# Antibody mutations at the surface of a VRR-NUC domain

The target is a bacterial VRR-NUC domain-containing protein.

Target sequence: MASQKHQFIVGLVIKKIRQAGYEITAVDGKYPGLLGDKLPTPPTVLRHRPDVVGINEAGQVCIGEAKTEEDAFSKRTIEQIDDFSMLELNGFLCELTIGVPADIKTAFVSLLRSYGFISRKNINVFYVPSEIISDKTTKF

Starting antibody Fv, numbered sequentially along each chain: VH: EVQLQQSGTVLARPGASVKMSCEASGYSLTGYSLHWVKQRPGQGLEWIGAIDLESGKTSYIQKFKGKAKLTAVTSTTSVYMELSSLTNEDSAVYYCTLIDEEYGNYYWGQGTLVTVSA VL: EIVLTQSPVTLSVTPGDSVSLSCRASRDVHHQLHWFQQTSHESPRLLIKYGFLRASGIPSRFSGSGSGTDFTLSINSVETEDFGMYFCQQSEDDAYTFGGGTKLEIK

Computed backbone of the complex, before any changes:
Amino acid sequence: MASQKHQFIVGLVIKKIRQAGYEITAVDGKYPGLLGDKLPTPPTVLRHRPDVVGINEAGQVCIGEAKTEEDAFSKRTIEQIDDFSMLELNGFLCELTIGVPADIKTAFVSLLRSYGFISRKNINVFYVPSEIISDKTTKF
Amino acid sequence: EVQLQQSGTVLARPGASVKMSCEASGYSLTGYSLHWVKQRPGQGLEWIGAIDLESGKTSYIQKFKGKAKLTAVTSTTSVYMELSSLTNEDSAVYYCTLIDEEYGNYYWGQGTLVTVSA
Amino acid sequence: EIVLTQSPVTLSVTPGDSVSLSCRASRDVHHQLHWFQQTSHESPRLLIKYGFLRASGIPSRFSGSGSGTDFTLSINSVETEDFGMYFCQQSEDDAYTFGGGTKLEIK
């Protein structure tokens, strides 16, 4: 059920998480230009399966999620943000990195504020310009 | 393509029960729930309850607890609603709607007319 | 259970007019508010989900705004096929509810 747009944003989430110093240990889908072919699919974490999981040298876990206009506002998304941003592993609160289309930024910020997520420092959201999403020549 | 087919018109007496069906095709069970909606003639829409097609978990609005009972057959894509202790107030069109919980899309059946009269 | 109050109850307009329909929730529904259209003798049709997002195949003259407890459906330049009933519905609670509806009718 993942769209090509969703898969593209997952690729950007992978890049963001690696830039933050995490090694990717699991990913939903295949990203041979970024990761090669040998990573397992992430397990279900609490109620939901994440798109991306990474770990840094300190043993802190980072969870990555991609959202599109079609799924960003569902109860599933709200549950994922709550679950993944409250998870503690190895003595650390997990970092949550979310990639979202820039076209819905104002509404997504409103969603985060209305559920009290805006105050959670471990939630990191980045916004993907529509020009980048529509460029089908970009491969991962 | 998702398609919903509801069972035919029901004529019933007060105090009886009716069981109606909603059959869905073109979907997987994961991430879907099936909801029931009542509409009396010239009136608005009234939500009754839902059944999660993966887990079988049901929910109901308070007014319909003990009045409506939702069941699903896991080997097929059929969902049933039973209404008990019928009164004239139960005369309505009853819609089923299949909701994709991941994307928030709604797919509606054509409605089942129930008429309760003495 | 969450009460949705729609206003006005009836709007009488001429094709080409622009209109706004209100839905107010008895408590915070965040963005879990959806708009449906129902024309005569047909099943309801999803117009707007999550307060603002247009459903697939819905013309751009329909738009939604609001969050929390106050929501608005706007129709720019009403067309003849737009006349009928409009309902808001919340999915914040496990027990979903609909508003009482707004009738859009030709003047």

All structures and effects on binding described here are computed predictions, not measurements.

## The light-chain loops

Q: For predicted binding, is light H30W/E92I an upgrade or a downgrade from the starting design?

A: A large downgrade. In CDR-L1, light His30 hydrogen-bonds to the backbone of target Ser114 and rests against Tyr115. In CDR-L3, light Glu92 bonds to target Tyr115 and, through its backbone, Lys75. Losing these polar side chains may hurt, but the mutant cannot be placed reliably, so its contacts are unknown.

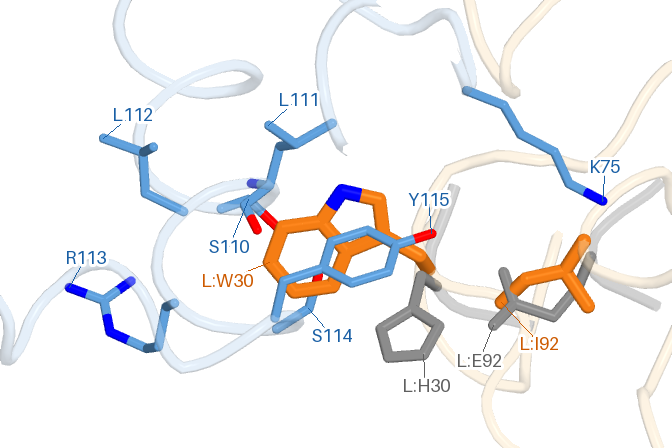
Light H30W/E92I laid onto the earlier pose near target Lys75, Ser114 and Tyr115, with old side chains gray, new ones orange and target residues blue. Throughout, dashed lines are the polar contacts of just the one model drawn; the description keeps to bonds found in a majority of the models.

Q: What consequence does light Y50L/L53F have for modelled binding?

A: It becomes much weaker. Both positions lie in CDR-L2, facing a target loop: light Tyr50 covers its Phe73 and Ser74, and light Leu53 meets its Glu69. Removing the ring at 50 or adding bulk at 53 could spoil this fit, though no dependable model emerges to tell.

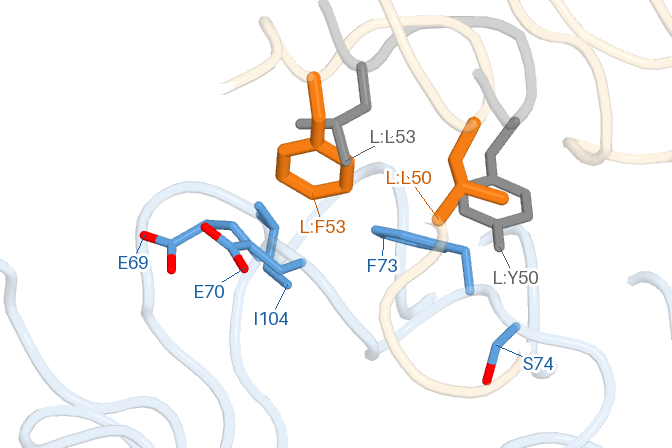
Light Y50L/L53F beside target Glu69, Phe73 and Ser74.

Q: Does light Y50H/L53R raise predicted binding?

A: It doesn't; it lowers it. Arginine might seem a natural partner for target Glu69, but histidine offers target Phe73 a smaller, more polar ring than tyrosine does. The binding geometry is too uncertain to confirm either effect.

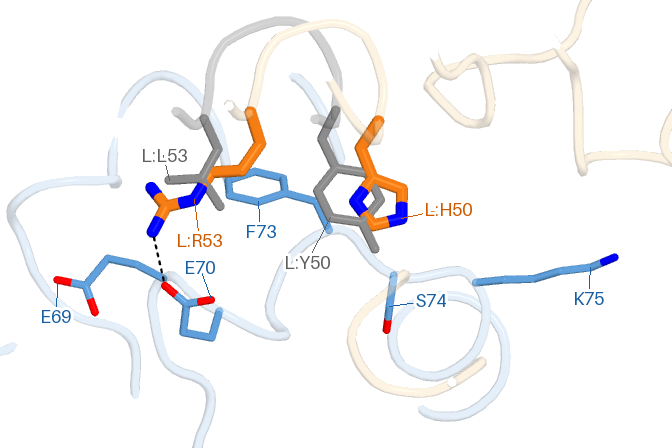
Light Y50H/L53R near target Glu69, Glu70 and Phe73.

Q: Is light Y50K/D93N expected to bind more strongly or more weakly than the starting design?

A: Far more weakly. Light Asp93 only grazes target Lys75, while lysine at light 50 replaces the ring beside target Phe73 with a flexible, charged chain. That makes position 50 the likelier cause, although the mutant has no trustworthy placement.

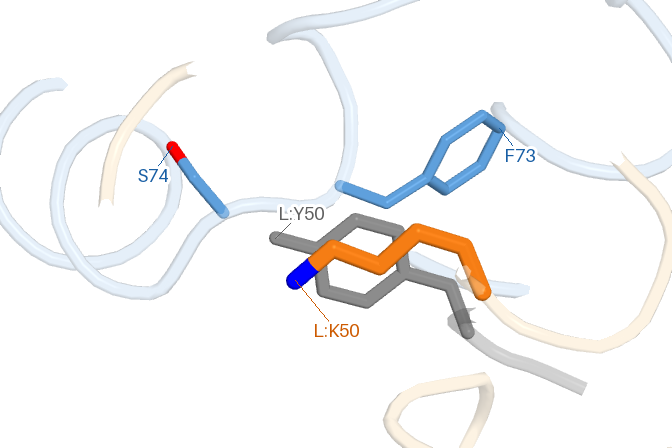
Light Y50K beside target Phe73 and Ser74.

Q: Does light H30M/Q32L come out as an upgrade or a downgrade in predicted binding?

A: A steep downgrade. Light His30 and Gln32 hydrogen-bond to the target backbone at Ser114 and Phe73, respectively. Methionine and leucine side chains cannot replace those bonds, which may be why the prediction finds no convincing arrangement.

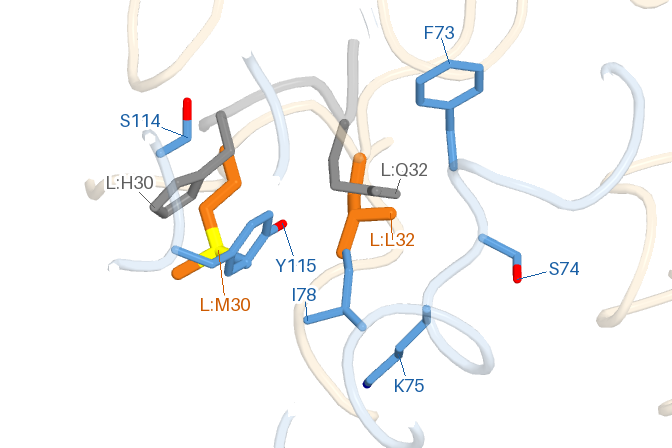
Light H30M/Q32L near target Phe73, Ser114 and Tyr115.

Q: How does light H31F/Y50W affect computed binding?

A: It becomes stronger, and this mutant becomes the current lead. Light His31 touches target Ser110 and Leu111, hydrogen-bonding to the serine. Phe31 gives up that bond but also reaches target Phe73 and Ala107, a largely nonpolar patch that should suit it. Light Trp50 keeps target Phe73 and Ser74 and extends to Glu70 and Asp71.

Nearby, light Gln32 gains contact with target Lys75, while light His30 loses its bond to the Ser114 backbone. Broader aromatic coverage plausibly outweighs the lost bonds, but neither mutation can be credited alone.

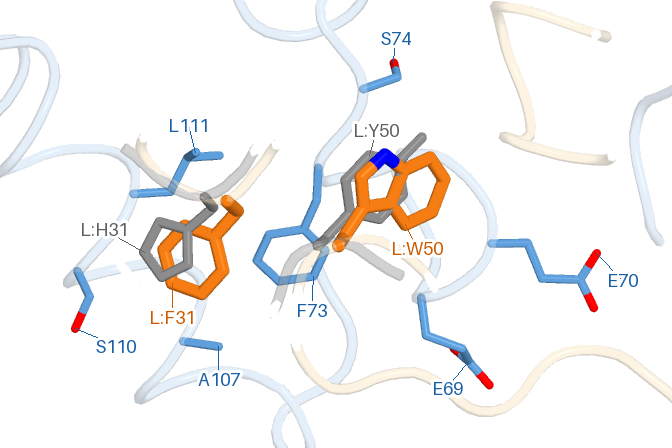
Light H31F/Y50W among target Glu70, Phe73, Ala107 and Leu111.

## The acidic loop and neighboring helices

Q: Is heavy Y103H with light W50F predicted to raise binding?

A: No; binding is about flat, and the current lead stays. In CDR-H3, heavy His103 keeps tyrosine's contacts with target Glu70 and Asp71 but loses a hydrogen bond to the target Met1 backbone. Light Phe50 no longer reaches those acidic residues, yet still covers target Phe73 and Ser74, which may be the more important job.

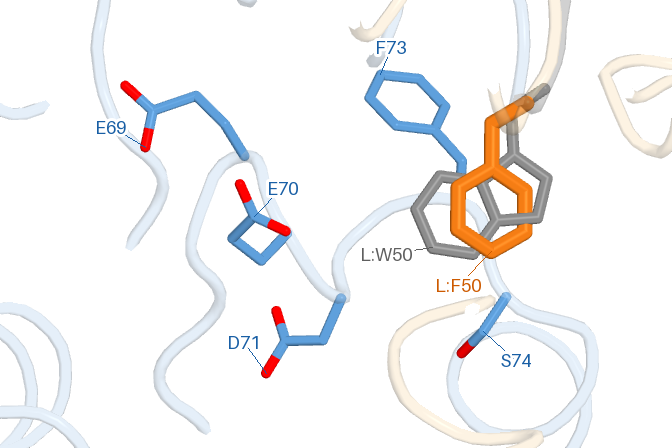
Light W50F beside target Glu70, Asp71, Phe73 and Ser74.

Q: Which better describes light H30L/W50T in the model: a stronger binder than the current lead, or a weaker one?

A: A much weaker one. Leucine cannot make the hydrogen bond that light His30 now forms with target Tyr115, and threonine is probably too small to cover target Phe73 as tryptophan does. Where this mutant would sit is unresolved.

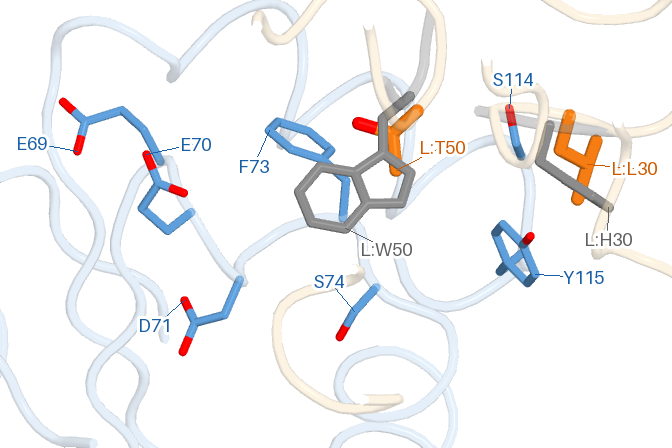
Light H30L/W50T near target Phe73, Ser114 and Tyr115.

Q: Is light F31R/W50D a predicted upgrade or downgrade?

A: A severe downgrade, with no reliable bound structure. Both rings that contact target Phe73 give way to charges. Arginine probably suits target Ala107 and Leu111 poorly, and aspartate could be repelled by target Glu70 and Asp71.

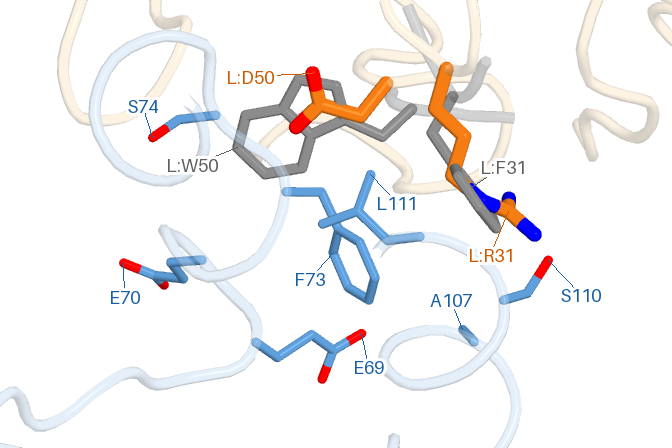
Light F31R/W50D near target Glu70, Phe73, Ala107 and Leu111.

Q: What does heavy Y103H with light L53M do to predicted binding?

A: It strengthens it, and both mutations enter the current lead. Heavy His103 touches target Glu70 but lets go of Asp71 and Met1. Light Met53 meets target Glu69, just as leucine does. These contacts do not explain the gain.

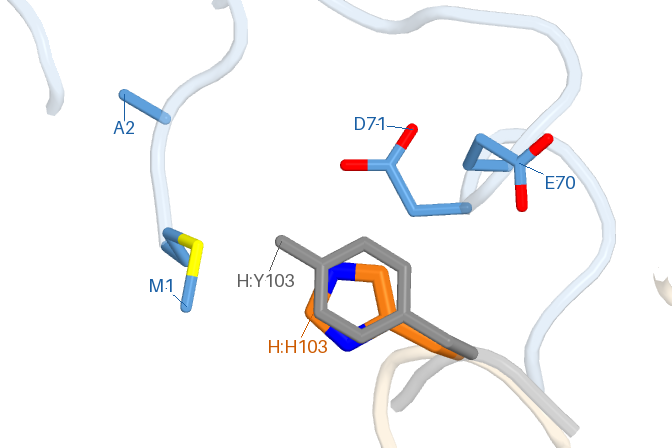
Heavy Y103H near target Met1, Glu70 and Asp71.

Q: Does light H30G/F52Y raise modelled binding?

A: No, it lowers it sharply. Glycine removes the side chain that meets target Ser114 and Tyr115. In CDR-L2, tyrosine adds a hydroxyl to a ring lying against nonpolar target Phe73 and Ala107. Either could be costly, and the model is too uncertain to separate them.

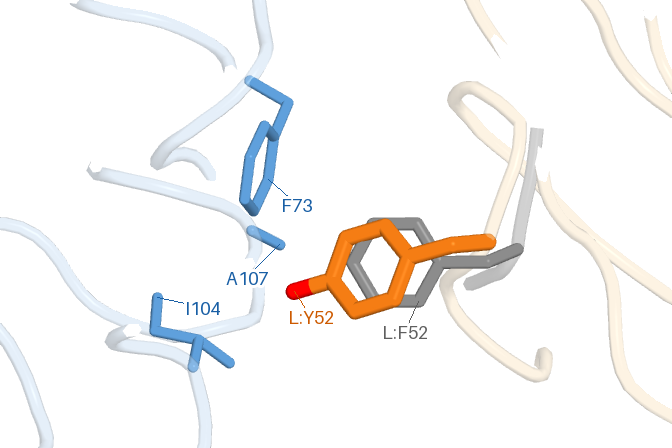
Light F52Y near target Phe73, Ile104 and Ala107.

Q: Should heavy E102D with light M53L give a stronger or weaker predicted binder than the current lead?

A: A stronger one, which takes over as the current lead. Heavy Glu102, in CDR-H3, touches target Arg76 but sits close to the like-charged Asp71. The shorter Asp102 keeps Arg76 and avoids that close approach, plausibly easing repulsion, though a backbone hydrogen bond to target Ser74 is lost.

Light 53 returns to leucine, now touching target Glu69 and Glu70. Light Phe52 also reaches target Ile104 and light Tyr96 bonds to Lys75, while light Trp50 loses Asp71.

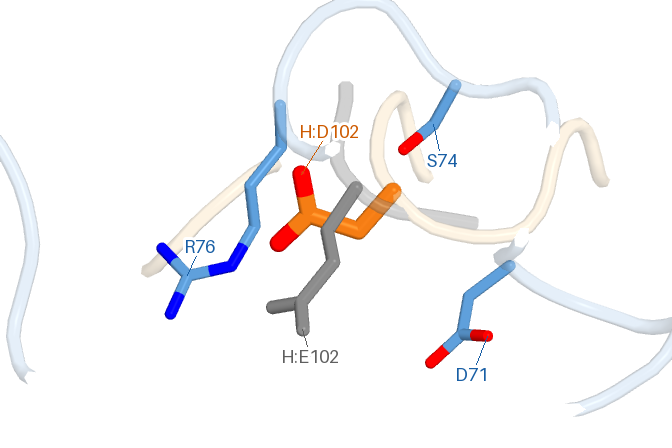
Heavy E102D near target Asp71, Ser74 and Arg76.

## Around target Lys75, Arg76 and Phe73

Q: For computed binding, is light S91R/E92F an upgrade or a downgrade?

A: An upgrade, and the current lead adopts both mutations. Light Arg91 keeps serine's backbone hydrogen bond to target Lys75. Phe92 gives up glutamate's bond to target Tyr115 and bonds to Lys75 through its own backbone. Light Trp50 swaps its packing against target Glu70 for a backbone hydrogen bond there, and light Tyr96 releases Lys75.

The new side chains have no clear partners, so any benefit may come indirectly, through how the loop sits.

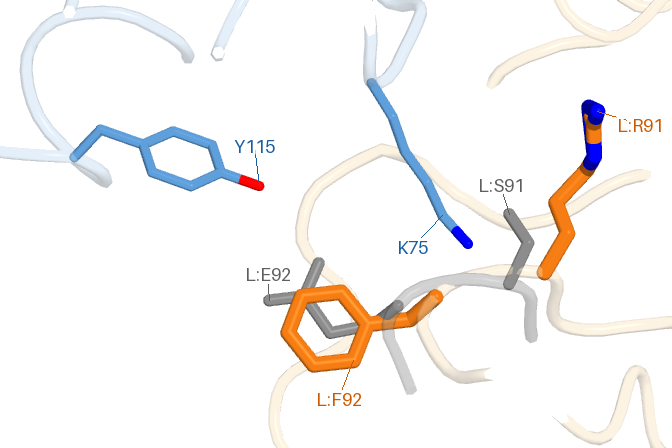
Light S91R/E92F beside target Lys75 and Tyr115.

Q: What happens to predicted binding with light F31D/F92T?

A: It becomes far weaker. Light Asp31 only brushes target Phe73, Leu111 and Tyr115, as might be expected of a short, charged side chain on a greasy surface. Thr92 loses the backbone bond to target Lys75 and scarcely reaches it. The changes spread to CDR-L2, where light Trp50 loses target Ser74 and its bond to Glu70.

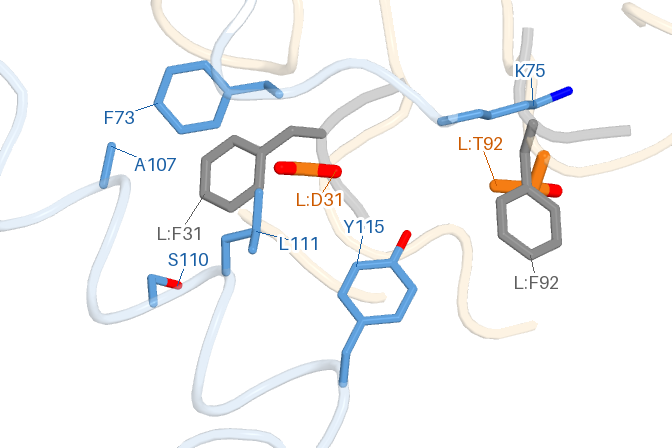
Light F31D/F92T near target Phe73, Lys75, Leu111 and Tyr115.

Q: Is binding expected to rise with heavy D102A and light F31L?

A: No; it falls a long way. Heavy Ala102 keeps only faint contact with target Arg76 and its surroundings. Light Leu31 retains target Phe73 but loses Ala107, Ser110 and Leu111, suggesting that hydrophobicity without a ring's breadth is insufficient. Light Trp50 again loses its bond to target Glu70.

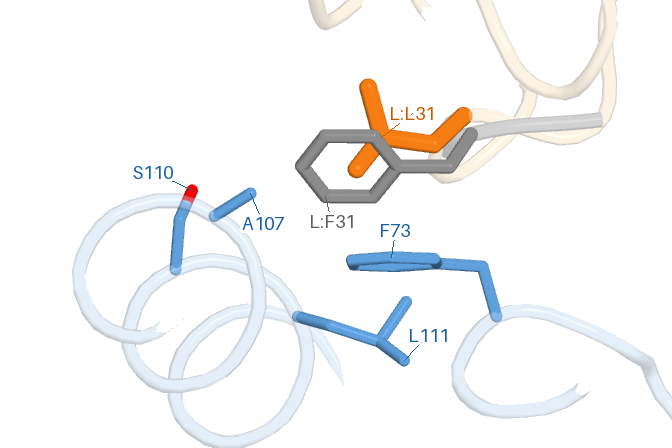
Light F31L beside target Phe73, Ala107, Ser110 and Leu111.

Q: Is heavy D102N with light F52E a stronger or weaker binder than the current lead, as modelled?

A: A far weaker one. Asparagine removes the negative charge near target Arg76, and glutamate puts a charge where light Phe52 meets target Phe73, Ile104 and Ala107. Both look unfavorable, but without a credible bound structure this remains inference.

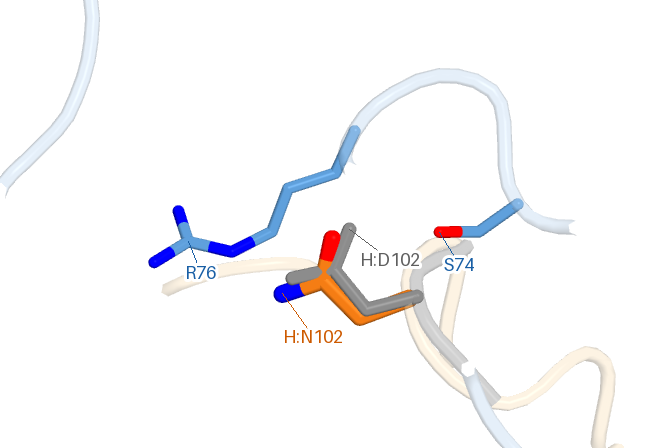
Heavy D102N laid onto the earlier pose near target Ser74 and Arg76.

## The whole interface

The best design carries heavy E102D/Y103H and light H31F/Y50W/S91R/E92F. It is predicted to bind far better than the starting design, with a confidently modelled interface.

Final sequence: VH: EVQLQQSGTVLARPGASVKMSCEASGYSLTGYSLHWVKQRPGQGLEWIGAIDLESGKTSYIQKFKGKAKLTAVTSTTSVYMELSSLTNEDSAVYYCTLIDEDHGNYYWGQGTLVTVSA VL: EIVLTQSPVTLSVTPGDSVSLSCRASRDVHFQLHWFQQTSHESPRLLIKWGFLRASGIPSRFSGSGSGTDFTLSINSVETEDFGMYFCQQRFDDAYTFGGGTKLEIK

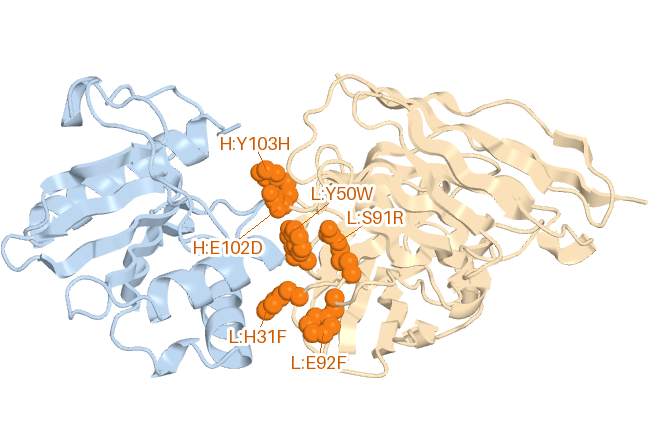
The final complex, with the target pale blue, the binder pale orange and side chains that differ from the start shown as orange spheres.

The predictions favor large, hydrophobic rings around target Phe73. Light Phe31 extends to target Ala107 and Leu111, light Phe52 to Ile104, and light Trp50 to Ser74 and Glu70. Tyrosine and phenylalanine also appear workable at 50.

Around this core, they favor polar anchors: light His30 at target Ser114 and Tyr115, light Gln32 at the Phe73 backbone, and the backbone of light 91–93 at Lys75, with Arg91 and Phe92 the preferred pair. Along the acidic loop, light framework Lys49 forms a salt bridge with target Glu70, flanked by light Leu53 and heavy His103. Heavy 102 appears best as a short acid that reaches target Arg76 without crowding Asp71.

The predictions argue against charged or small side chains at light 31 and 50, added polarity at light 52, and stripping hydrogen-bonding groups from light 30 and 32. Because every mutant carries two mutations, these preferences are inferred from pairs and not established for any single position.